# Shaping a nanobody against an IS982 family transposase

The starting design is a 126-residue nanobody that sits against a mostly helical patch of an IS982 family transposase from an unclassified Hydrotalea.

Target sequence, possibly a single domain: MHNIKTNFDKIVEVLKDILGEAVNEKGNFKRRGVVPRFSDIEVMALSFTAECLSIDSEHYLFSKLTSEYAVEFENIIGRRQYNDRRKFLFEKTE

Starting binder: QVQLVESGGGLVQAGGSLRLSCAASGRILRILLDGWFRQAQGKEREFVATIITRGGTTYYTNSVKGRFTISRDDATNTVYLQMNSLKPEDTAIYYCAALVVLSSGKNQGKLVSYYWGQGTQVTVSS

Predicted structure:
């Protein structure tokens, strides 16, 4: 049984502490356009959560989010958008 | 049980250099990020530098950019802070911190926890 919400929340708190000077109050680095529903901090935290839980499949991750964590992740973005933003934020990640 | 142990602190003259090390030990599956923080006497602890283990992306507080470099050795789970061009205002206790994946052994087998070292004193004389 994966503990996605618990790990996600812990990592969000850590990232806000560490990156608070680099992100705005909504958890985003400087950007143009519409403020995203799912912040940059949240994208990073979800990626770290998947790594922590050894969830290698983004399809599986999003299946769990939508089926078991829908209330906790009501602000979630689409899987493709998540993948694109994750790669942009980490630059050296697969 | 995870233990972070800092070393490399000491007394140095302004303009000098020091290299801090922080070795992580215990039943660690993975370190997700490492950070260095510092606390000068009478002040709150402040962020200095962090490194994200996957990809190696680094972040620094403005006052140390260009002078301090964070790095890590993945094989030994050791994080370093190379401090160059030291100034008296860099005087503080330096703490390492790590976001760690642990094996807890139950159905959820893995947990994320945040750990701090004991601190190492850095004193920069004018």
């Amino acid at each position: 049984m994966h503990n996605i919400k618990t790990n996600f929340d812990k990592i969000v708190e850590v990232l806000k502490d560490i990156l608070g000077e680099a992100v705005n109050e909504k958890g985003n680095f400087k950007r143009r356009g519409v403020v995203p529903r799912f912040s940059d901090i949240e994208v990073m935290a979800l990626s770290f959560t998947a790594e922590c839980l050894s969830i290698d499949s983004e399809h599986y991750l999003f299946s769990k989010l939508t089926s078991e964590y829908a209330v906790e992740f009501e602000n979630i973005i689409g899987r493709r958008q998540y993948n694109d933003r994750r790669k942009f934020l980490f630059e050296k990640t697969e | 049980q995870v233990q972070l142990v800092e070393s490399g602190g000491g007394l140095v003259q302004a303009g000098g250099s020091l290299r801090l090390s922080c070795a992580a030990s215990g039943r660690i599956l993975r370190i997700l990020l490492d950070g260095w923080f510092r606390q000068a006497q009478g002040k709150e602890r402040e962020f200095v530098a962090t490194i994200i283990t996957r990809g190696g992306t680094t972040y620094y507080t403005n006052s140390v950019k260009g002078r301090f470099t964070i790095s890590r050795d993945d094989a030994t789970n050791t994080v370093y802070l190379q401090m160059n061009s030291l100034k008296p205002e860099d005087t503080a206790i330096y703490y390492c911190a790590a976001l760690v994946v642990l094996s807890s052994g139950k159905n959820q087998g893995k947990l994320v926890s945040y750990y701090w070292g004991q601190g190492t004193q850095v004193t920069v004389s004018s």

Every structure and binding effect described here is computed rather than measured. Numbering runs sequentially along each chain, without an antibody scheme.

In the binder's CDR1 loop, Arg30 forms a salt bridge with target Glu51, while Leu32 and Leu33 meet target Phe48 and Ile18, respectively. CDR2 rests Ile52 against target Met44, Phe48 and Phe90. CDR3 covers target Ile11, Val14 and Cys52, and the framework reaches target Ile18 and Glu21. Each round makes substitutions in the baseline, the best binder design so far.

## Round 1

Q: Do Gly55 to Gln and Val112 to Tyr make the binder stick better?

A: No, predicted binding is far worse, and the baseline stays. Gly55 has no steady contact, while Val112 nestles against target Ile11 and Cys52 and hydrogen-bonds through its backbone to target Lys10. The variant cannot be placed reliably. Tyrosine may be too bulky there, but either substitution could be responsible.

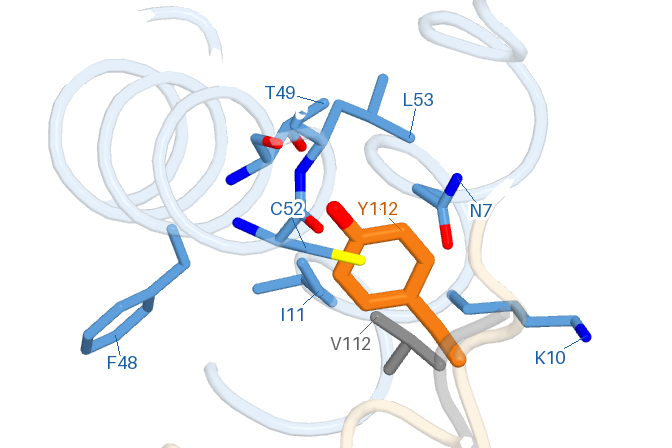
Val112 to Tyr overlaid on the earlier pose, with the old side chain gray, the new one orange and target residues, including Lys10, Ile11 and Cys52, blue. Dashes in these pictures mark polar contacts in a single prediction; a bond that most other predictions lack is treated as absent in the text.

## Round 2

Q: If we change Arg54 to Glu and Val101 to Ile, do we lose affinity?

A: No, we gain predicted affinity, and both enter the baseline. Arg54 pairs with target Glu51 and hydrogen-bonds to target Ser47, but lies near the target's positive Arg86. Glu54 reverses the arrangement, bridging to Arg86 while lying near Glu51. The larger Ile101 keeps valine's contact with target Cys52 and also reaches Glu51. Either change may explain the gain, which comes despite some lost contacts elsewhere.

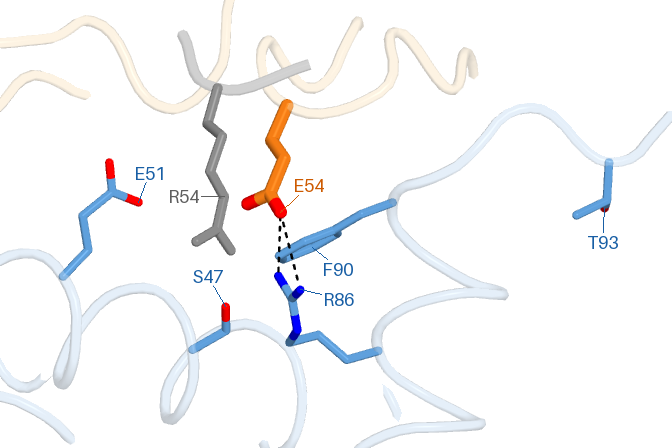
Arg54 to Glu with target Ser47, Glu51, Arg86 and Phe90.

## Round 3

Q: Is it correct that changing Ile101 to Trp and Gln108 to Phe beats the baseline?

A: Incorrect; the variant is predicted to underperform badly and is dropped. Ile101 lies against target Glu51 and Cys52, whereas Gln108 has no lasting partner. No dependable binding pose emerges with the new rings, so crowding by tryptophan is only a possibility.

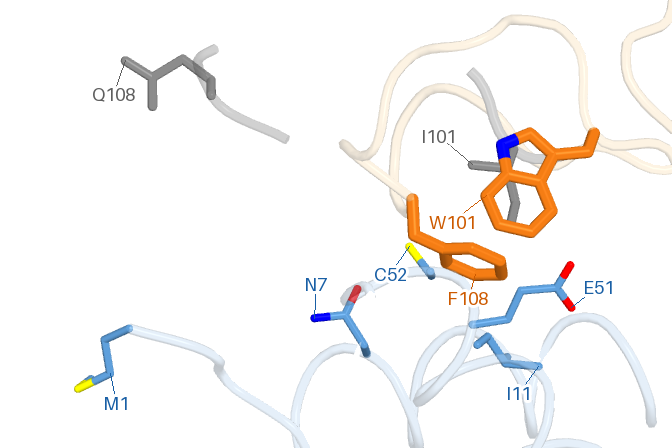
Ile101 to Trp and Gln108 to Phe with target Asn7, Ile11, Glu51 and Cys52.

## Round 4

Q: Does the binder hold on better with Tyr59 to Asp and Leu99 to Gln?

A: No, modelled binding is much worse, so neither is kept. Tyr59 touches target Phe29 and hydrogen-bonds to the backbone of target Leu89, while Leu99 meets target Val14 and Phe48. The variant's placement is uncertain. Both substitutions would bring polar groups to greasy surfaces, plausibly costing them their water without offering partners in return.

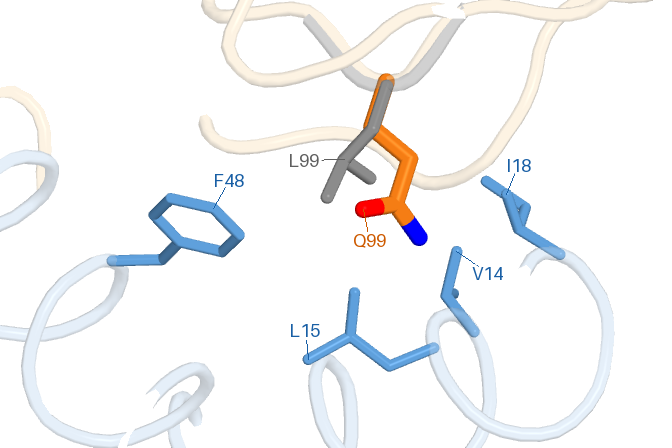
Leu99 to Gln overlaid on the earlier pose, with target Val14, Leu15, Ile18 and Phe48.

## Round 5

Q: Does changing Gly55 to Ile cost affinity?

A: Yes, predicted affinity falls, and glycine stays. Gly55 only grazes target Phe90, Glu91 and Lys92. Isoleucine settles against Phe90, but binder Glu54 loses its bridge to target Arg86, Thr57 its bond to the target Glu91 backbone, and Leu99 its contact with target Phe48. A branched side chain may distort a turn that glycine accommodates easily.

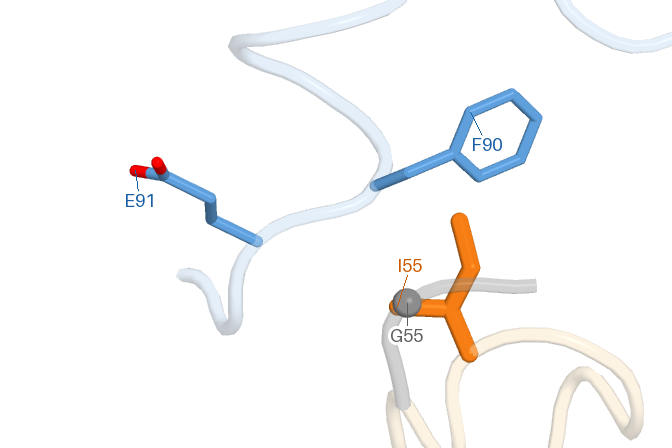
Gly55 to Ile with target Phe90 and Glu91.

## Round 6

Q: Is it correct that the Leu33 to Val variant outperforms the baseline?

A: Correct; it is predicted to bind far better and becomes the baseline. Leu33 contacts target Ile18, whereas the shorter valine meets both Ile18 and Phe48. Binder Phe47 shifts from target Ala22 to Gly20 and Glu21, Tyr59 picks up target Ala22, and Thr57 lets go of target Phe90. A compact side chain probably lets this whole face seat differently on the hydrophobic patch.

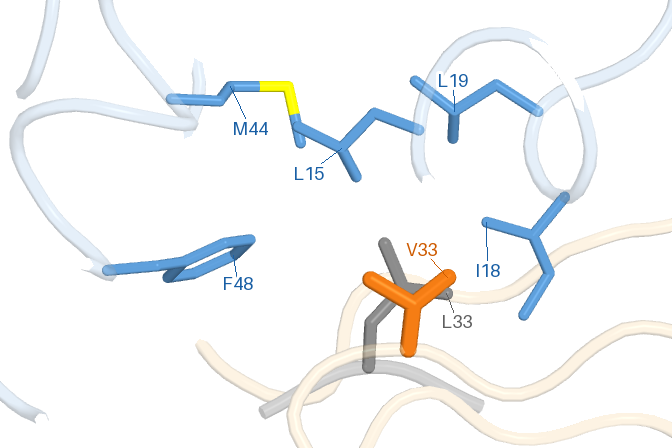
Leu33 to Val with target Leu15, Ile18, Leu19, Met44 and Phe48.

## Round 7

Q: Do Leu111 to Phe and Ser113 to Thr improve the binder's grip?

A: No, computed binding is worse, and the baseline stands. Before and after, these CDR3 positions only skim target Cys52 and Lys10, respectively, which explains little. The effect may be indirect: binder Tyr114 loses its hydrogen bond and packing with target Asp17, and Phe47 leaves target Glu21.

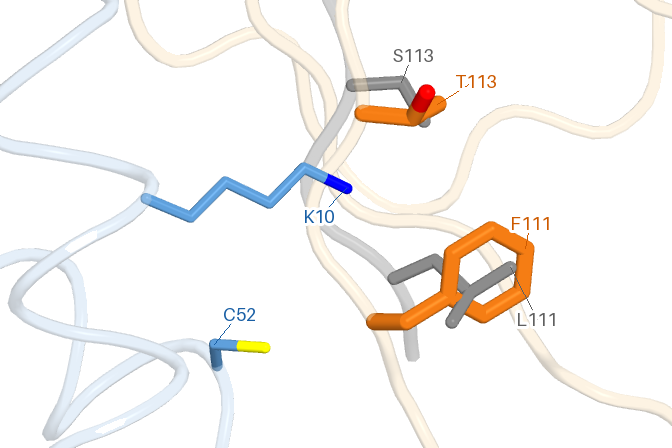
Leu111 to Phe and Ser113 to Thr with target Lys10 and Cys52.

## Round 8

Q: If we change Arg30 to Lys and Gly35 to Gln, do we lose affinity?

A: Yes, predicted affinity falls steeply, and both are discarded. Arg30 bridges to target Glu51, and Gly35 lightly brushes target Ile18. The variant has no trustworthy pose. Lysine preserves the charge, so fitting glutamine into a glycine's space seems the likelier problem, though this round cannot separate them.

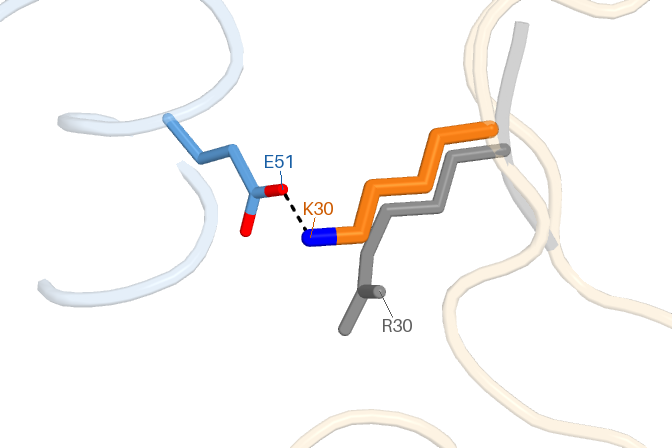
Arg30 to Lys with target Glu51.

## Round 9

Q: Is it correct that Tyr59 to Thr with Tyr114 to Phe surpasses the baseline?

A: Incorrect; modelled binding falls far short, and both tyrosines stay. Thr59 keeps the contact with target Ala22 but loses Phe29. Phe114 still covers target Val14 and Ile18 but, lacking a hydroxyl, gives up the hydrogen bond to target Asp17. Binder Ile52 also leaves target Met44. Any of these losses could contribute.

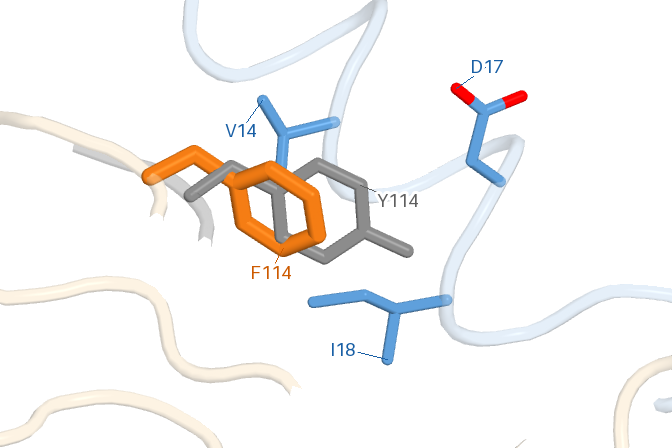
Tyr114 to Phe with target Val14, Asp17 and Ile18.

## Round 10

Q: Do Thr57 to Ala and Gln108 to Ser make the binder stick better?

A: Yes, predicted binding improves, and both join the baseline. Thr57 hardly engages the target, whereas Ala57 lies against target Phe90 and Glu91. Binder Gly56 and Ala57 now hydrogen-bond to Phe90, backbone to backbone, and Tyr59 bonds to the target Leu89 backbone. Position 108 has no steady partner either way. The smaller alanine may let the backbones approach, although it is not tested alone.

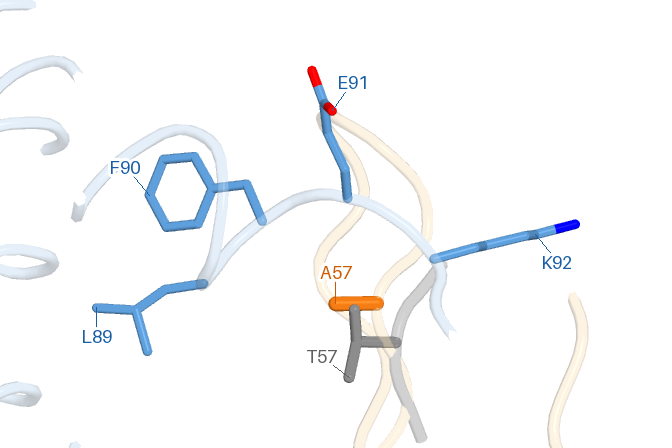
Thr57 to Ala with target Leu89, Phe90, Glu91 and Lys92.

## Round 11

Q: Do we give up affinity with Asp34 to Met and Lys110 to Asn?

A: No, predicted affinity is about the same, and the baseline is unchanged. Either residue at 34 scarcely reaches target Ile18. Asn110, like lysine, rests on target Cys52, and it trades a hydrogen bond to target Ser54 for one to the Cys52 backbone, perhaps an even exchange.

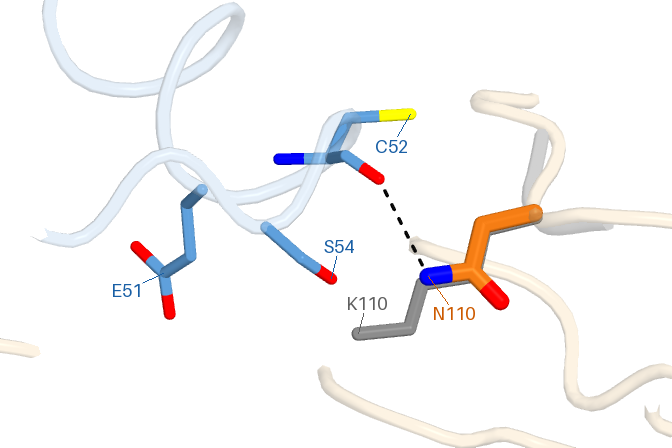
Lys110 to Asn with target Glu51, Cys52 and Ser54.

## Round 12

Q: Is it correct that Arg30 to Lys alone outperforms the baseline?

A: Incorrect; predicted performance is on par, so arginine stays. Lysine reproduces both the packing and the salt bridge with target Glu51. This points toward Gln35 as the trouble in round 8, although the baseline has since changed.

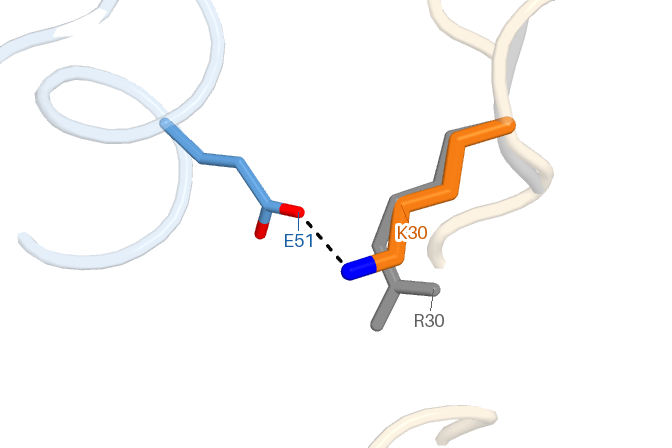
Arg30 to Lys beside target Glu51.

## Round 13

Q: Does the binder attach better with Leu32 to Tyr and Leu99 to Ile?

A: No, computed binding is far worse, and neither carries forward. Tyr32 retains target Phe48 and adds a hydrogen bond to target Glu51. Ile99 retains target Val14 and adds Leu15 and Ile18. However, binder Arg30 loses its packing against Glu51, and binder Thr50 its bond to the Ile18 backbone. The new shapes may win local contacts by unsettling the wider fit.

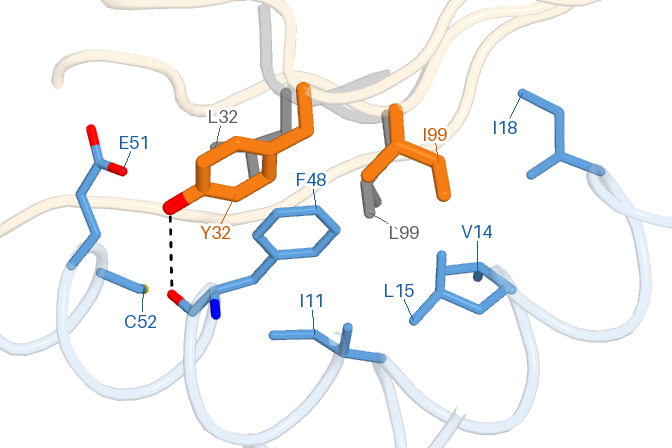
Leu32 to Tyr and Leu99 to Ile with target Val14, Leu15, Ile18, Phe48 and Glu51.

## Round 14

Q: If we change Asp34 to Glu and Ile101 to Ser, do we lose affinity?

A: Yes, expected affinity drops, and the baseline holds. Position 34 remains at the fringe of target Ile18. Ile101 covers target Glu51 and Cys52, but serine only brushes Cys52, and binder Lys110 loses its packing there too. Lost nonpolar coverage is a plausible cause, though Glu34 may contribute.

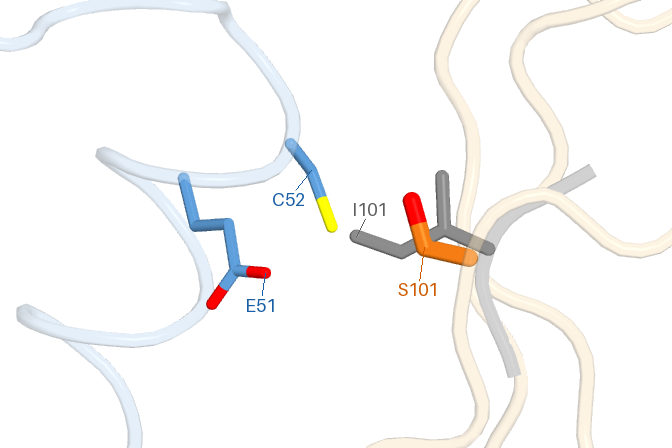
Ile101 to Ser with target Glu51 and Cys52.

## Round 15

Q: Is it correct that Val33 to Trp with Gly55 to Asp beats the baseline?

A: Incorrect; predicted binding is far poorer, and the pair is dropped. Val33 fits against target Ile18 and Phe48, and Gly55 now shares a backbone hydrogen bond with target Lys92. No convincing arrangement is found for the variant. Tryptophan could overfill valine's site, and aspartate could strain the turn.

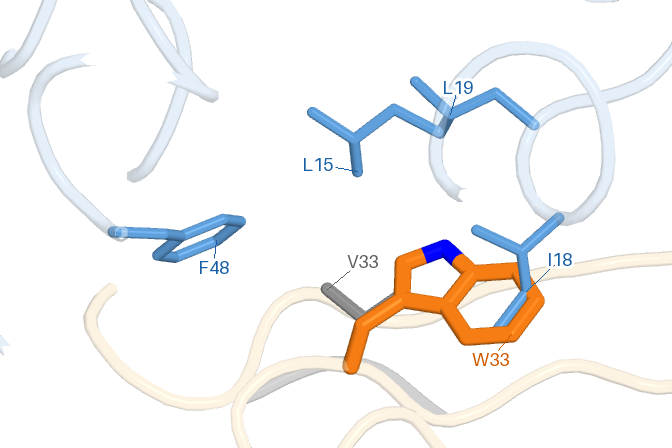
Val33 to Trp overlaid on the earlier pose, with target Leu15, Ile18, Leu19 and Phe48.

## Round 16

Q: Do Arg30 to Ala and Tyr59 to Gln tighten binding?

A: No, predicted binding stays roughly level, and the baseline is retained. Ala30 gives up the salt bridge to target Glu51. Gln59 loses the bond to the target Leu89 backbone but still spans target Ala22 and Phe29, which Thr59 does not in round 9. This suggests that those polar links are dispensable and that reach may matter more at 59.

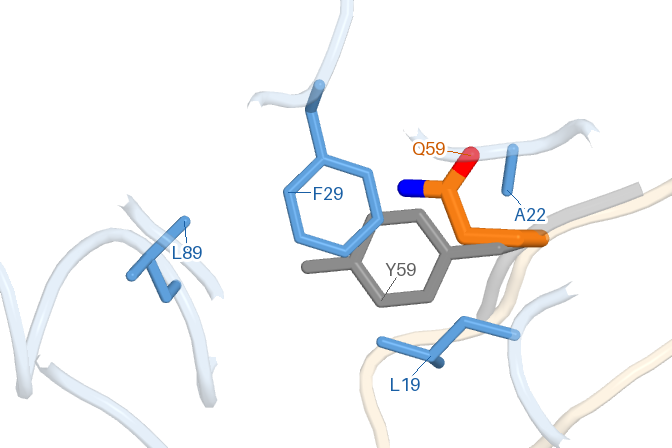
Tyr59 to Gln with target Leu19, Ala22, Phe29 and Leu89.

## Round 17

Q: If we change Leu32 to Ile, do we lose affinity?

A: Yes, modelled affinity falls sharply, so leucine stays. Both isomers touch target Phe48. Elsewhere, binder Leu99 gains target Leu15, but Arg30 loses packing with target Glu51, Phe37 leaves target Asp17, and Thr50 loses its bond to the target Ile18 backbone. Branching nearer the backbone may shift how the binder sits. The similar losses in round 13 also suggest that shape matters at 32.

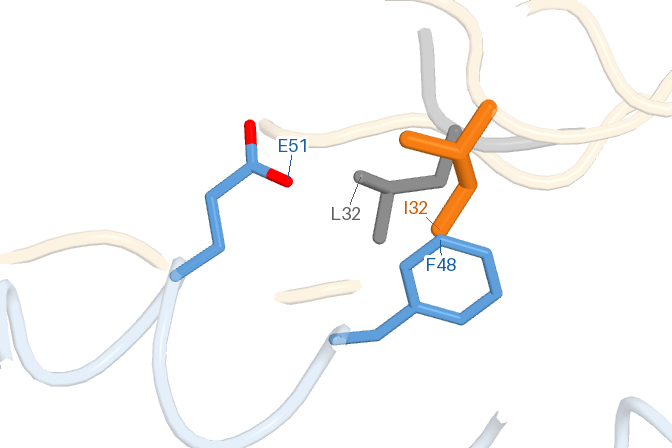
Leu32 to Ile with target Phe48 and Glu51.

## What this target wants from a binder

The best design comes from round 10 and carries Leu33 to Val, Arg54 to Glu, Thr57 to Ala, Val101 to Ile and Gln108 to Ser. It is predicted to bind far better than the start, with a confidently modelled interface.

Final binder: QVQLVESGGGLVQAGGSLRLSCAASGRILRILVDGWFRQAQGKEREFVATIITEGGATYYTNSVKGRFTISRDDATNTVYLQMNSLKPEDTAIYYCAALVILSSGKNSGKLVSYYWGQGTQVTVSS

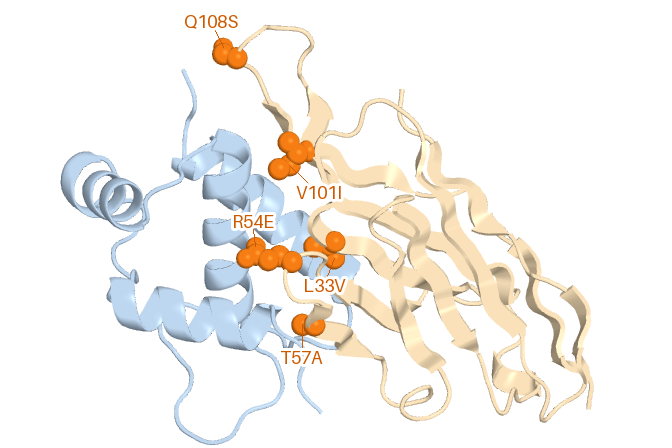
The final complex, with the target pale blue, the binder pale orange and side chains that differ from the start as orange spheres.

The predictions favor closely fitted hydrophobic side chains at the center: binder Leu32 and a compact Val33 against target Phe48, Leu99 on target Val14, and Ile101 and Val112 around target Cys52. Val33 is the only gain traced to a single substitution. Binder Phe37, Phe47 and Thr50 surround target Ile18, and Tyr114 offers its hydroxyl to target Asp17.

In CDR2, the predictions favor small residues at 55 to 57, whose backbone pairs with target Phe90 and Lys92, alongside an acidic Glu54 facing target Arg86. Binder position 59 seems to need enough length to reach target Phe29, while positions 30, 34 and 110 appear more forgiving.

The predictions argue against isoleucine at binder positions 32 and 55. More tentatively, since the evidence comes from paired substitutions, they disfavor large rings at 33, 101 and 112, added bulk at 35, and polar residues at 99 and 101. Throughout, they favor preserving the fit of the whole face over adding a local contact at its expense.